One glutamate stands out on a helical surface rich in alanine and leucine, the only acidic residue at this site. The target is a putative bacterial pterin-4-alpha-carbinolamine dehydratase, and the binder is a nanobody, numbered sequentially along its chain. Every structure and binding change here comes from a prediction model, and none is measured.

Target: MNRLSPDEITLHMEQIHGWTRQGEALCKTYKLSGFPAAIAFVTQIGFLAEAAGHHPDIDIRYNKVTLTLTTHDAGGLTMKDFALAAAADEAMG

Starting nanobody: QVQLVETGGGLVQPGGSLRLSCTASGFEVIFYDITWYRQAPGKQRELVAVIRPLTGRTNYTDSVRGRFTISRDNTKNMVYLQMNSLKPEDTAVYYCNVDLSSSWGQGTQVTVSS

Folding the sequences together gives this model.
């Protein structure tokens, strides 16, 4: 999976919402209705990540879940990161 | 190089079924939107179905909803279009596409006729 160019990153950032770029990573914090909902969301992310063979950093603070995505092997962002970001948004429900 | 190859077209009677296949190389289908399009003679290419990266959520143009099903086999790097209850108006060349650089394959002809 190839590291995306700055122009490609700009294009793909327009297709995800509420994500910020922090250096070589994408970051978003989700606020859930409570702790059980946060755990359920993380569980869904876990299944998606495993199917992708690509895993985010996950931080859980009560009802807030922060996902951080980067592709270490590529030294930056790849389509795996953007695909997981979009899938996480789709899993929010 | 990114390449998509369509197969599985043919001649069927109205009410029949066909399964189209899209074989992808140069990228992994699980990480991209994969879209089936079709083009009938004298008409513009139109969207038929899309499958979303990872989640596999699908969407369809109204004229095929309930009759066509897009699906994906990530281990074979393939995407399928199951076409049921075929009608003469489904006659077209069918293409699969990925949202990378523009690259249209040869397509596969589907003809629905008595």
């Amino acid at each position: 999976m190839n590291r995306l160019s700055p122009d490609e990153i700009t294009l793909h950032m327009e297709q995800i919402h509420g994500w910020t770029r922090q250096g070589e990573a994408l970051c978003k914090t989700y606020k859930l209705s409570g702790f059980p909902a946060a755990i359920a969301f993380v569980t869904q992310i876990g299944f998606l990540a495993e199917a992708a063979g690509h895993h985010p950093d996950i931080d859980i603070r009560y009802n807030k879940v922060t996902l951080t995505l980067t592709t270490h092997d590529a030294g930056g962002l790849t389509m795996k990161d953007f695909a997981l970001a979009a899938a996480a948004d789709e899993a929010m429900g | 190089q990114v390449q998509l190859v369509e197969t599985g077209g043919g001649l069927v009677q109205p009410g029949g079924s066909l399964r189209l296949s899209c074989t992808a190389s140069g990228f992994e289908v699980i990480f991209y939107d994969i879209t089936w399009y079709r083009q009938a003679p004298g008409k513009q290419r139109e969207l038929v179905a899309v499958i979303r990266p990872l989640t596999g959520r699908t969407n369809y143009t109204d004229s095929v909803r309930g009759r066509f099903t897009i699906s994906r086999d990530n281990t074979k790097n393939m995407v399928y279009l199951q076409m049921n209850s075929l009608k003469p108006e489904d006659t077209a060349v069918y293409y699969c596409n990925v949202d990378l650089s523009s690259s249209w394959g040869q397509g596969t002809q589907v003809t629905v006729s008595s």

## Step 1: Two arginines

The binder's Arg52 forms a salt bridge with the target's Glu90, while Arg57 packs against that glutamate and hydrogen-bonds to its backbone. Does p.Arg52Gly/p.Arg57Ser bind more or less avidly than the starting design?

Prediction: Far less avidly. No reliable pose emerges, plausibly because neither replacement offers charge or reach. The start remains our working design.

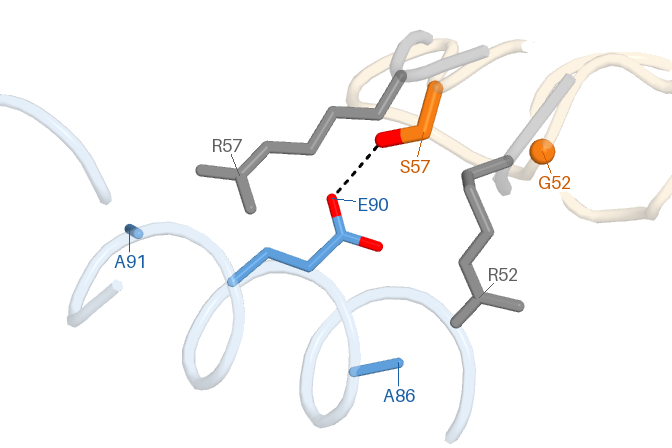
p.Arg52Gly/p.Arg57Ser near the target's Glu90, with old side chains gray, new ones orange and target residues blue. Each close-up shows one of several predicted models, with close polar atoms joined by dashes; the text counts only contacts that most of the models share.

## Step 2: Glycine and arginine

The binder's Phe31, in CDR1, rests against the target's Met1, Ala52, Lys80 and Ala83; Pro53, in CDR2, grazes Ala83. How would you tag p.Phe31Gly/p.Pro53Arg: better, worse or tie?

Prediction: Much worse. The model cannot place the binder confidently. Losing the ring and introducing a bulky charge could each contribute.

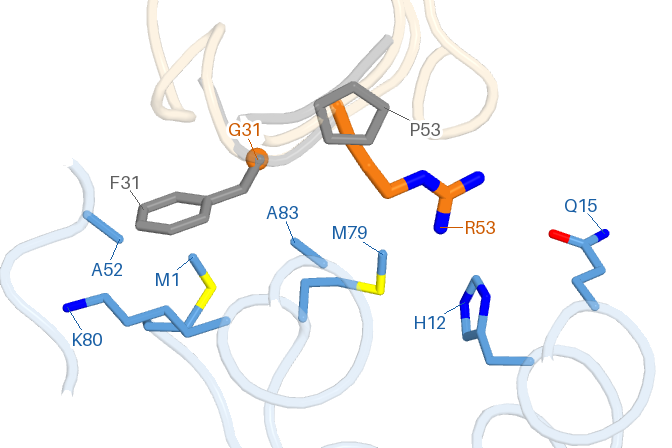
p.Phe31Gly/p.Pro53Arg laid onto the earlier pose, near the target's Met1, Lys80 and Ala83.

## Step 3: Isoleucine and phenylalanine

The binder's Leu54 lies against the target's Ala52, Ala83, Leu84 and Ala87; Asp99, in CDR3, has no steady partner. Is binding diminished in p.Leu54Ile/p.Asp99Phe?

Prediction: No, it is enhanced, and this becomes the working design. Ile54 keeps those contacts and adds the target's Leu48, while Phe99 brushes Gln15. The binder's Ile30, Pro53 and Leu100 now pack against the target's Ala52, Ala83 and Leu11, respectively. Broader nonpolar contact probably helps, though neither change can claim sole credit.

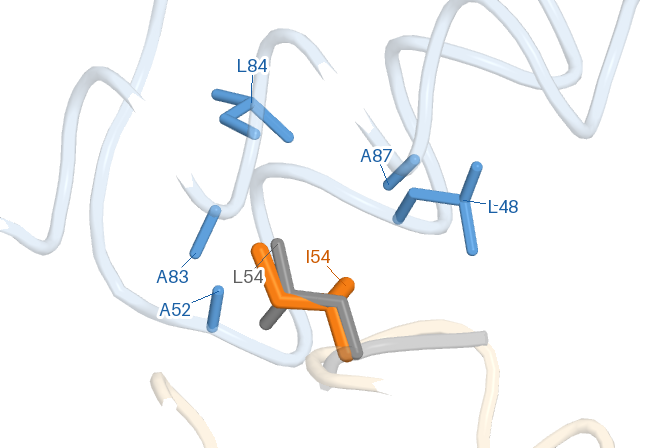
p.Leu54Ile among the target's Leu48, Ala52, Ala83, Leu84 and Ala87.

## Step 4: Glycine and isoleucine

The binder's Phe31 still covers the patch around the target's Met1 and Lys80, and Pro53 sits against Ala83. Would we regret ordering p.Phe31Gly/p.Pro53Ile?

Prediction: Probably; binding is much worse, with no dependable pose. A nonpolar residue at 53 fails just as arginine did, but both variants also lack the ring, so the causes stay entangled.

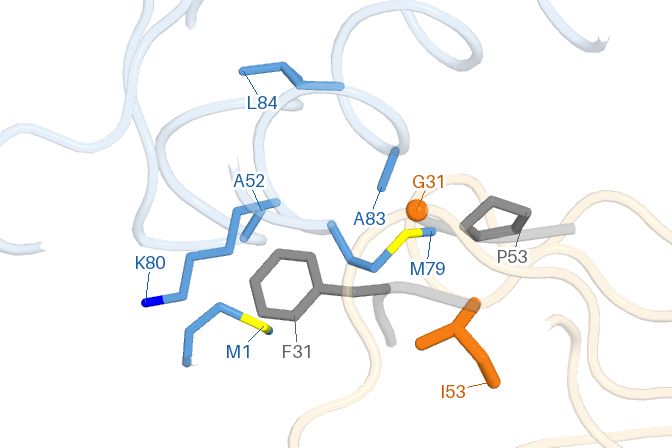
p.Phe31Gly/p.Pro53Ile laid onto the earlier pose, near the target's Met1, Lys80 and Ala83.

## Step 5: Isoleucine and tyrosine

The binder's Glu28 skims the target's Met1 and Lys80, and Arg52 pairs with Glu90. Is p.Glu28Ile/p.Arg52Tyr more or less avid than the working design?

Prediction: Far less avid, and its placement is uncertain. Tyrosine cannot form a salt bridge, which seems a likelier cause than losing Glu28's faint contacts.

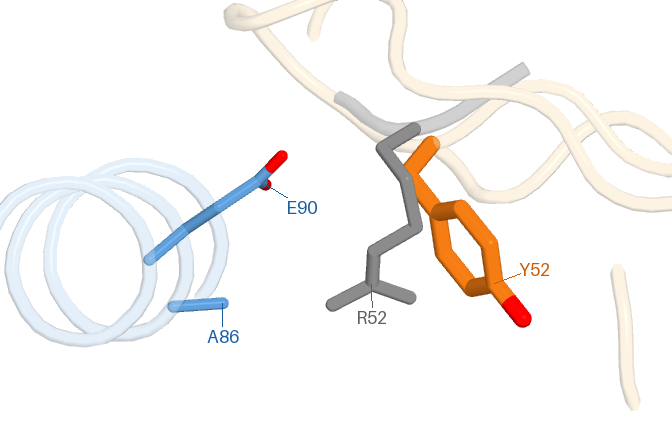
p.Arg52Tyr beside the target's Ala86 and Glu90.

## Step 6: Valine and tyrosine

The binder's Ile30 and Phe31 both lean on the target's Ala52. Better, worse or tie for p.Ile30Val/p.Phe31Tyr?

Prediction: Worse. Val30 has no lasting contact. Tyr31 retains the target's Met1, Lys80 and Ala83 but trades packing on Ala52 for a hydrogen bond to its backbone. That bond apparently does not repay the lost packing.

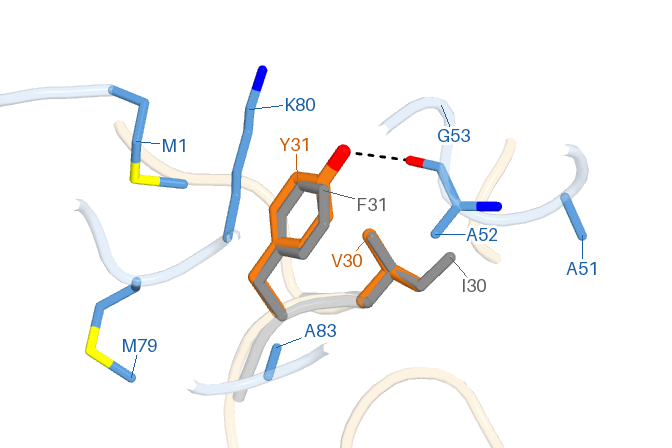
p.Ile30Val/p.Phe31Tyr near the target's Met1, Ala52, Lys80 and Ala83.

## Step 7: Leucine and lysine

The binder's Arg52 and Arg57 both grip the target's Glu90. Does p.Arg52Leu/p.Arg57Lys diminish binding?

Prediction: Yes, greatly. Both replacements only graze Glu90, and the binder's Ile30 slips off the target's Ala52. Lysine keeps a positive charge, but evidently cannot by itself replace two arginines with their broad hydrogen-bonding groups.

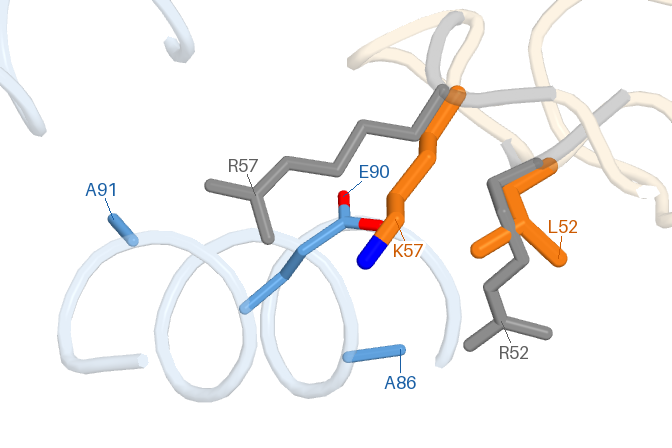
p.Arg52Leu/p.Arg57Lys near the target's Ala86, Glu90 and Ala91.

## Step 8: Two neighbouring rings

Next to the binder's Phe31 and its patch, Tyr32 rests on the target's Met79. Is p.Phe31Leu/p.Tyr32Asp an order we would regret?

Prediction: Probably; binding falls sharply and no convincing pose remains. Leucine lacks a flat aromatic face, and aspartate is a poor partner for methionine, so either could be responsible.

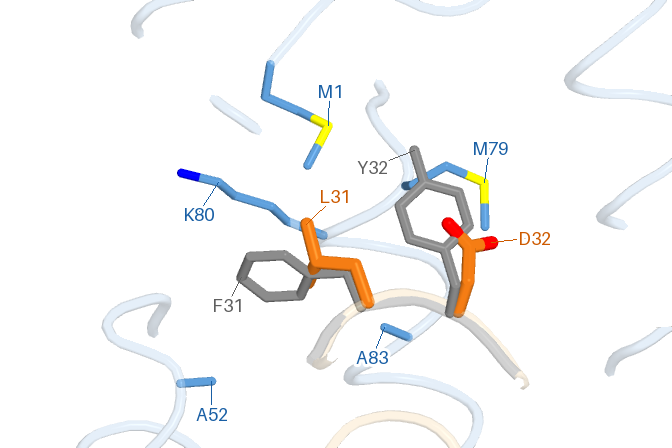
p.Phe31Leu/p.Tyr32Asp laid onto the earlier pose, near the target's Met79, Lys80 and Ala83.

## Step 9: Alanine and serine

The binder's Ile30 touches the target's Ala52; Thr55 packs against Ala87 and Glu90 and hydrogen-bonds to the latter. Will p.Ile30Ala/p.Thr55Ser bind more or less avidly?

Prediction: Much less avidly. Ser55 keeps the hydrogen bond but loses the packing, Ala30 finds no steady partner, and the binder's Leu100 leaves the target's Leu11. The hydroxyl alone seems insufficient once the surrounding packing goes.

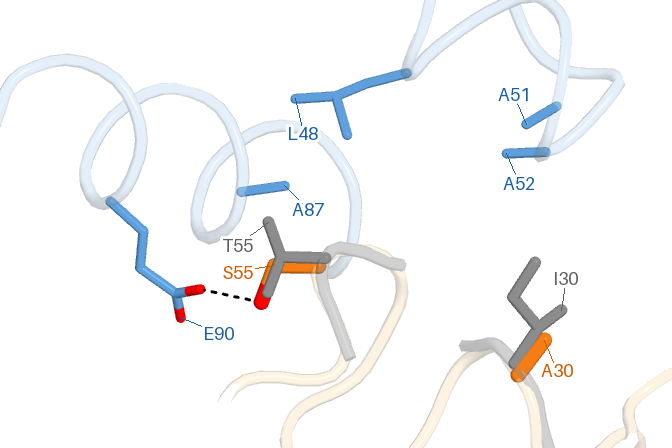
p.Ile30Ala/p.Thr55Ser near the target's Ala52, Ala87 and Glu90.

## Step 10: Tryptophan and glutamine

The binder's Tyr32 meets the target's Met79, and Thr55 meets Ala87 and Glu90. Which tag fits p.Tyr32Trp/p.Thr55Gln: better, worse or tie?

Prediction: Worse, by a wide margin. Trp32 still lies on Met79. Gln55 reaches the target's Leu48 and hydrogen-bonds to Ala87's backbone but lets go of Glu90, a plausible source of the loss.

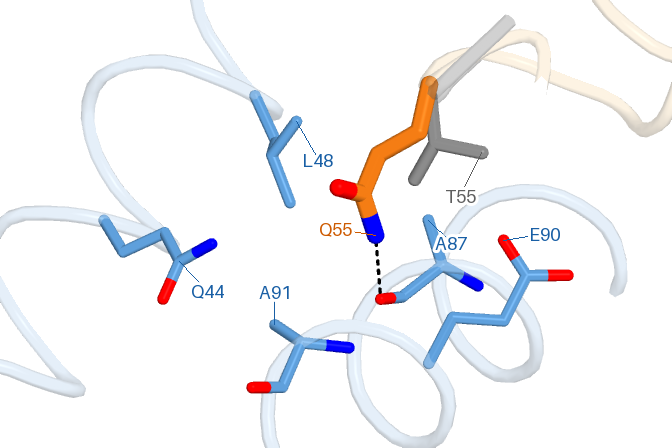
p.Thr55Gln near the target's Leu48, Ala87 and Glu90.

## Step 11: Valine and glycine

The binder's Ile34 has no steady target contact, while Leu100 packs against the target's Leu11 and Gln15. Is binding diminished by p.Ile34Val/p.Leu100Gly?

Prediction: No, it is enhanced, and we carry both changes forward. Val34 makes no steady contact either, and Gly100 just brushes Leu11, but the binder's Phe99 now settles against the target's Leu11 and His12. Glycine may give the ring room or loop flexibility, although an indirect effect of Val34 remains possible.

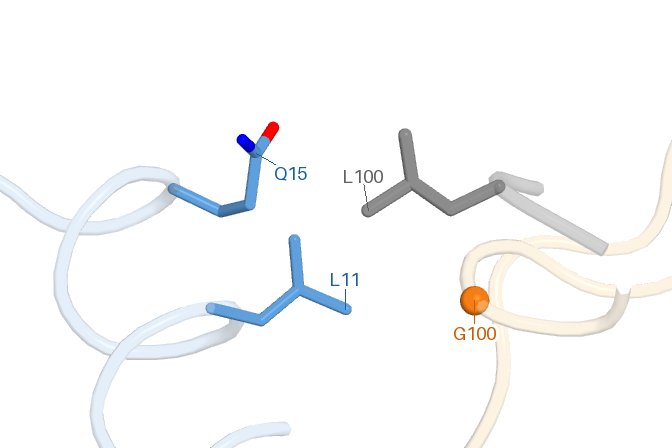
p.Leu100Gly beside the target's Leu11 and Gln15.

## Step 12: Glutamate and methionine

The binder's Pro53 touches the target's Ala83, and Ile54 nestles among Leu48, Ala52, Ala83, Leu84 and Ala87. Would ordering p.Pro53Glu/p.Ile54Met bring regret?

Prediction: Probably; binding is far weaker, with no trustworthy pose. A charge against this nonpolar surface may be costly, and flexible methionine may fit less snugly than isoleucine.

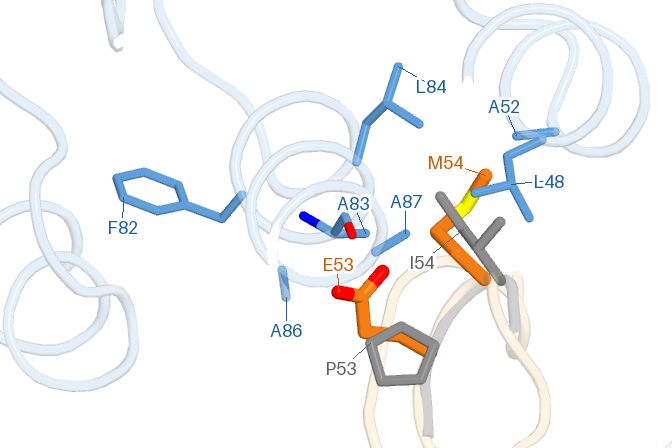
p.Pro53Glu/p.Ile54Met laid onto the earlier pose, near the target's Leu48, Ala83 and Leu84.

## Step 13: Larger rings

The binder's Phe31 now touches the target's Met79 as well as Met1, Ala52, Lys80 and Ala83, the last shared with Pro53. More or less avid with p.Phe31Trp/p.Pro53Phe?

Prediction: Far less avid. The model finds no settled arrangement, perhaps because two enlarged side chains crowd the same spot.

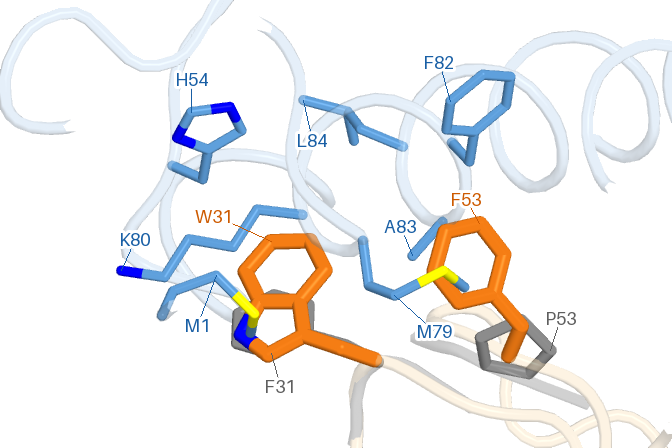
p.Phe31Trp/p.Pro53Phe laid onto the earlier pose, near the target's Met79, Lys80 and Ala83.

## Step 14: Histidine and alanine

Again the binder's Phe31 and Pro53 converge on the target's Ala83. Is p.Phe31His/p.Pro53Ala better, worse or a tie?

Prediction: Much worse. His31 holds the target's Met1, Ala52 and Lys80 but loses Met79 and Ala83, which Ala53 scarcely reaches. The smaller, more polar ring likely covers less surface, and the loop may miss proline's rigidity.

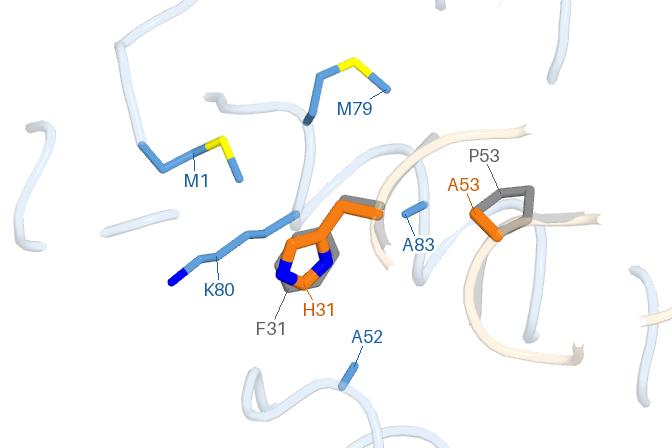
p.Phe31His/p.Pro53Ala near the target's Met1, Ala52, Met79, Lys80 and Ala83.

## Step 15: Threonine and lysine

The binder's Ile54 fills the patch around the target's Leu84, and Arg57 now adds a salt bridge to its hold on Glu90. Does binding diminish with p.Ile54Thr/p.Arg57Lys?

Prediction: Yes, severely, and no credible pose is found. Threonine brings a hydroxyl into nonpolar surroundings, while lysine may not reproduce arginine's bonding geometry.

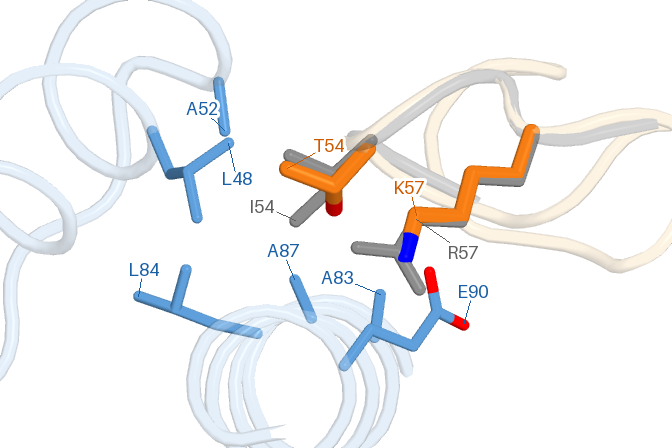
p.Ile54Thr/p.Arg57Lys laid onto the earlier pose, near the target's Leu48, Leu84 and Glu90.

## Step 16: Isoleucine and leucine

The binder's Thr55 hydrogen-bonds to the target's Glu90, and Phe99 lies against Leu11, His12 and Gln15. Would we regret ordering p.Thr55Ile/p.Phe99Leu?

Prediction: Probably; binding gets worse. Ile55 packs against the target's Leu48, Ala87 and Glu90 but cannot make the hydrogen bond, and Leu99 loses Leu11. Either loss could outweigh the added packing.

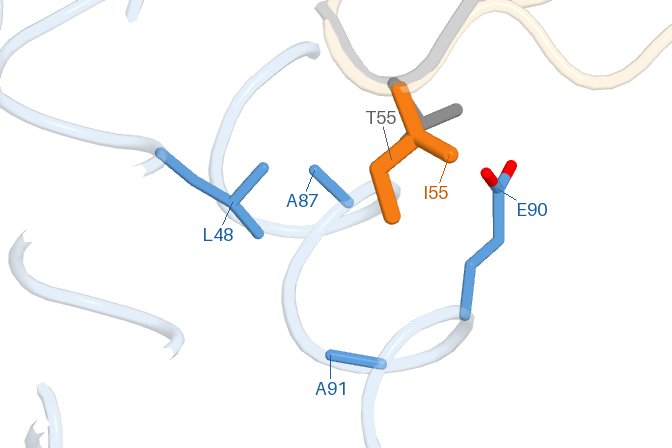
p.Thr55Ile near the target's Leu48, Ala87 and Glu90.

## What the target wants

The best design comes from step 11 and carries p.Ile34Val/p.Leu54Ile/p.Asp99Phe/p.Leu100Gly. Its modelled interface is confident, and it is predicted to bind far better than the start.

Final nanobody: QVQLVETGGGLVQPGGSLRLSCTASGFEVIFYDVTWYRQAPGKQRELVAVIRPITGRTNYTDSVRGRFTISRDNTKNMVYLQMNSLKPEDTAVYYCNVFGSSSWGQGTQVTVSS

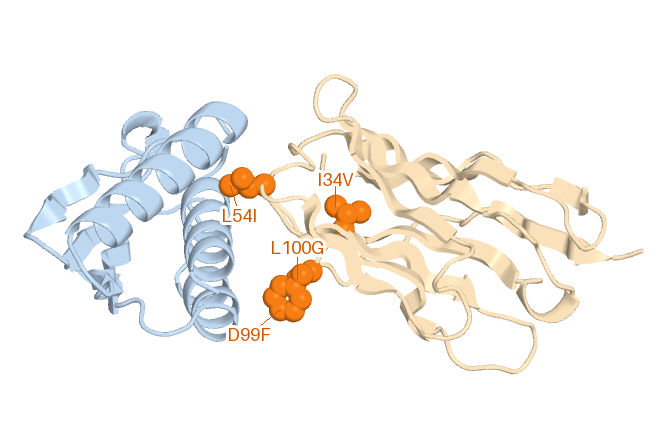
The final complex, with the target pale blue, the binder pale orange and side chains that differ from the start as orange spheres.

Because changes come in pairs, each preference is an inference. At the target's Glu90, the predictions favor arginines at binder positions 52 and 57, and threonine at 55, which supplies both packing and a hydrogen bond.

Across the neighbouring nonpolar surface, they favor the binder's Phe31, a ring such as Tyr32 against the target's Met79, compact Pro53 and branched, hydrophobic Ile54. In CDR3, they favor Phe99 against the target's Leu11, His12 and Gln15, with glycine beside it.

They disfavor variants that replace the arginines, shorten Ile30, alter Phe31, put bulk or charge at 53, add polarity at 54, or give up either of Thr55's roles.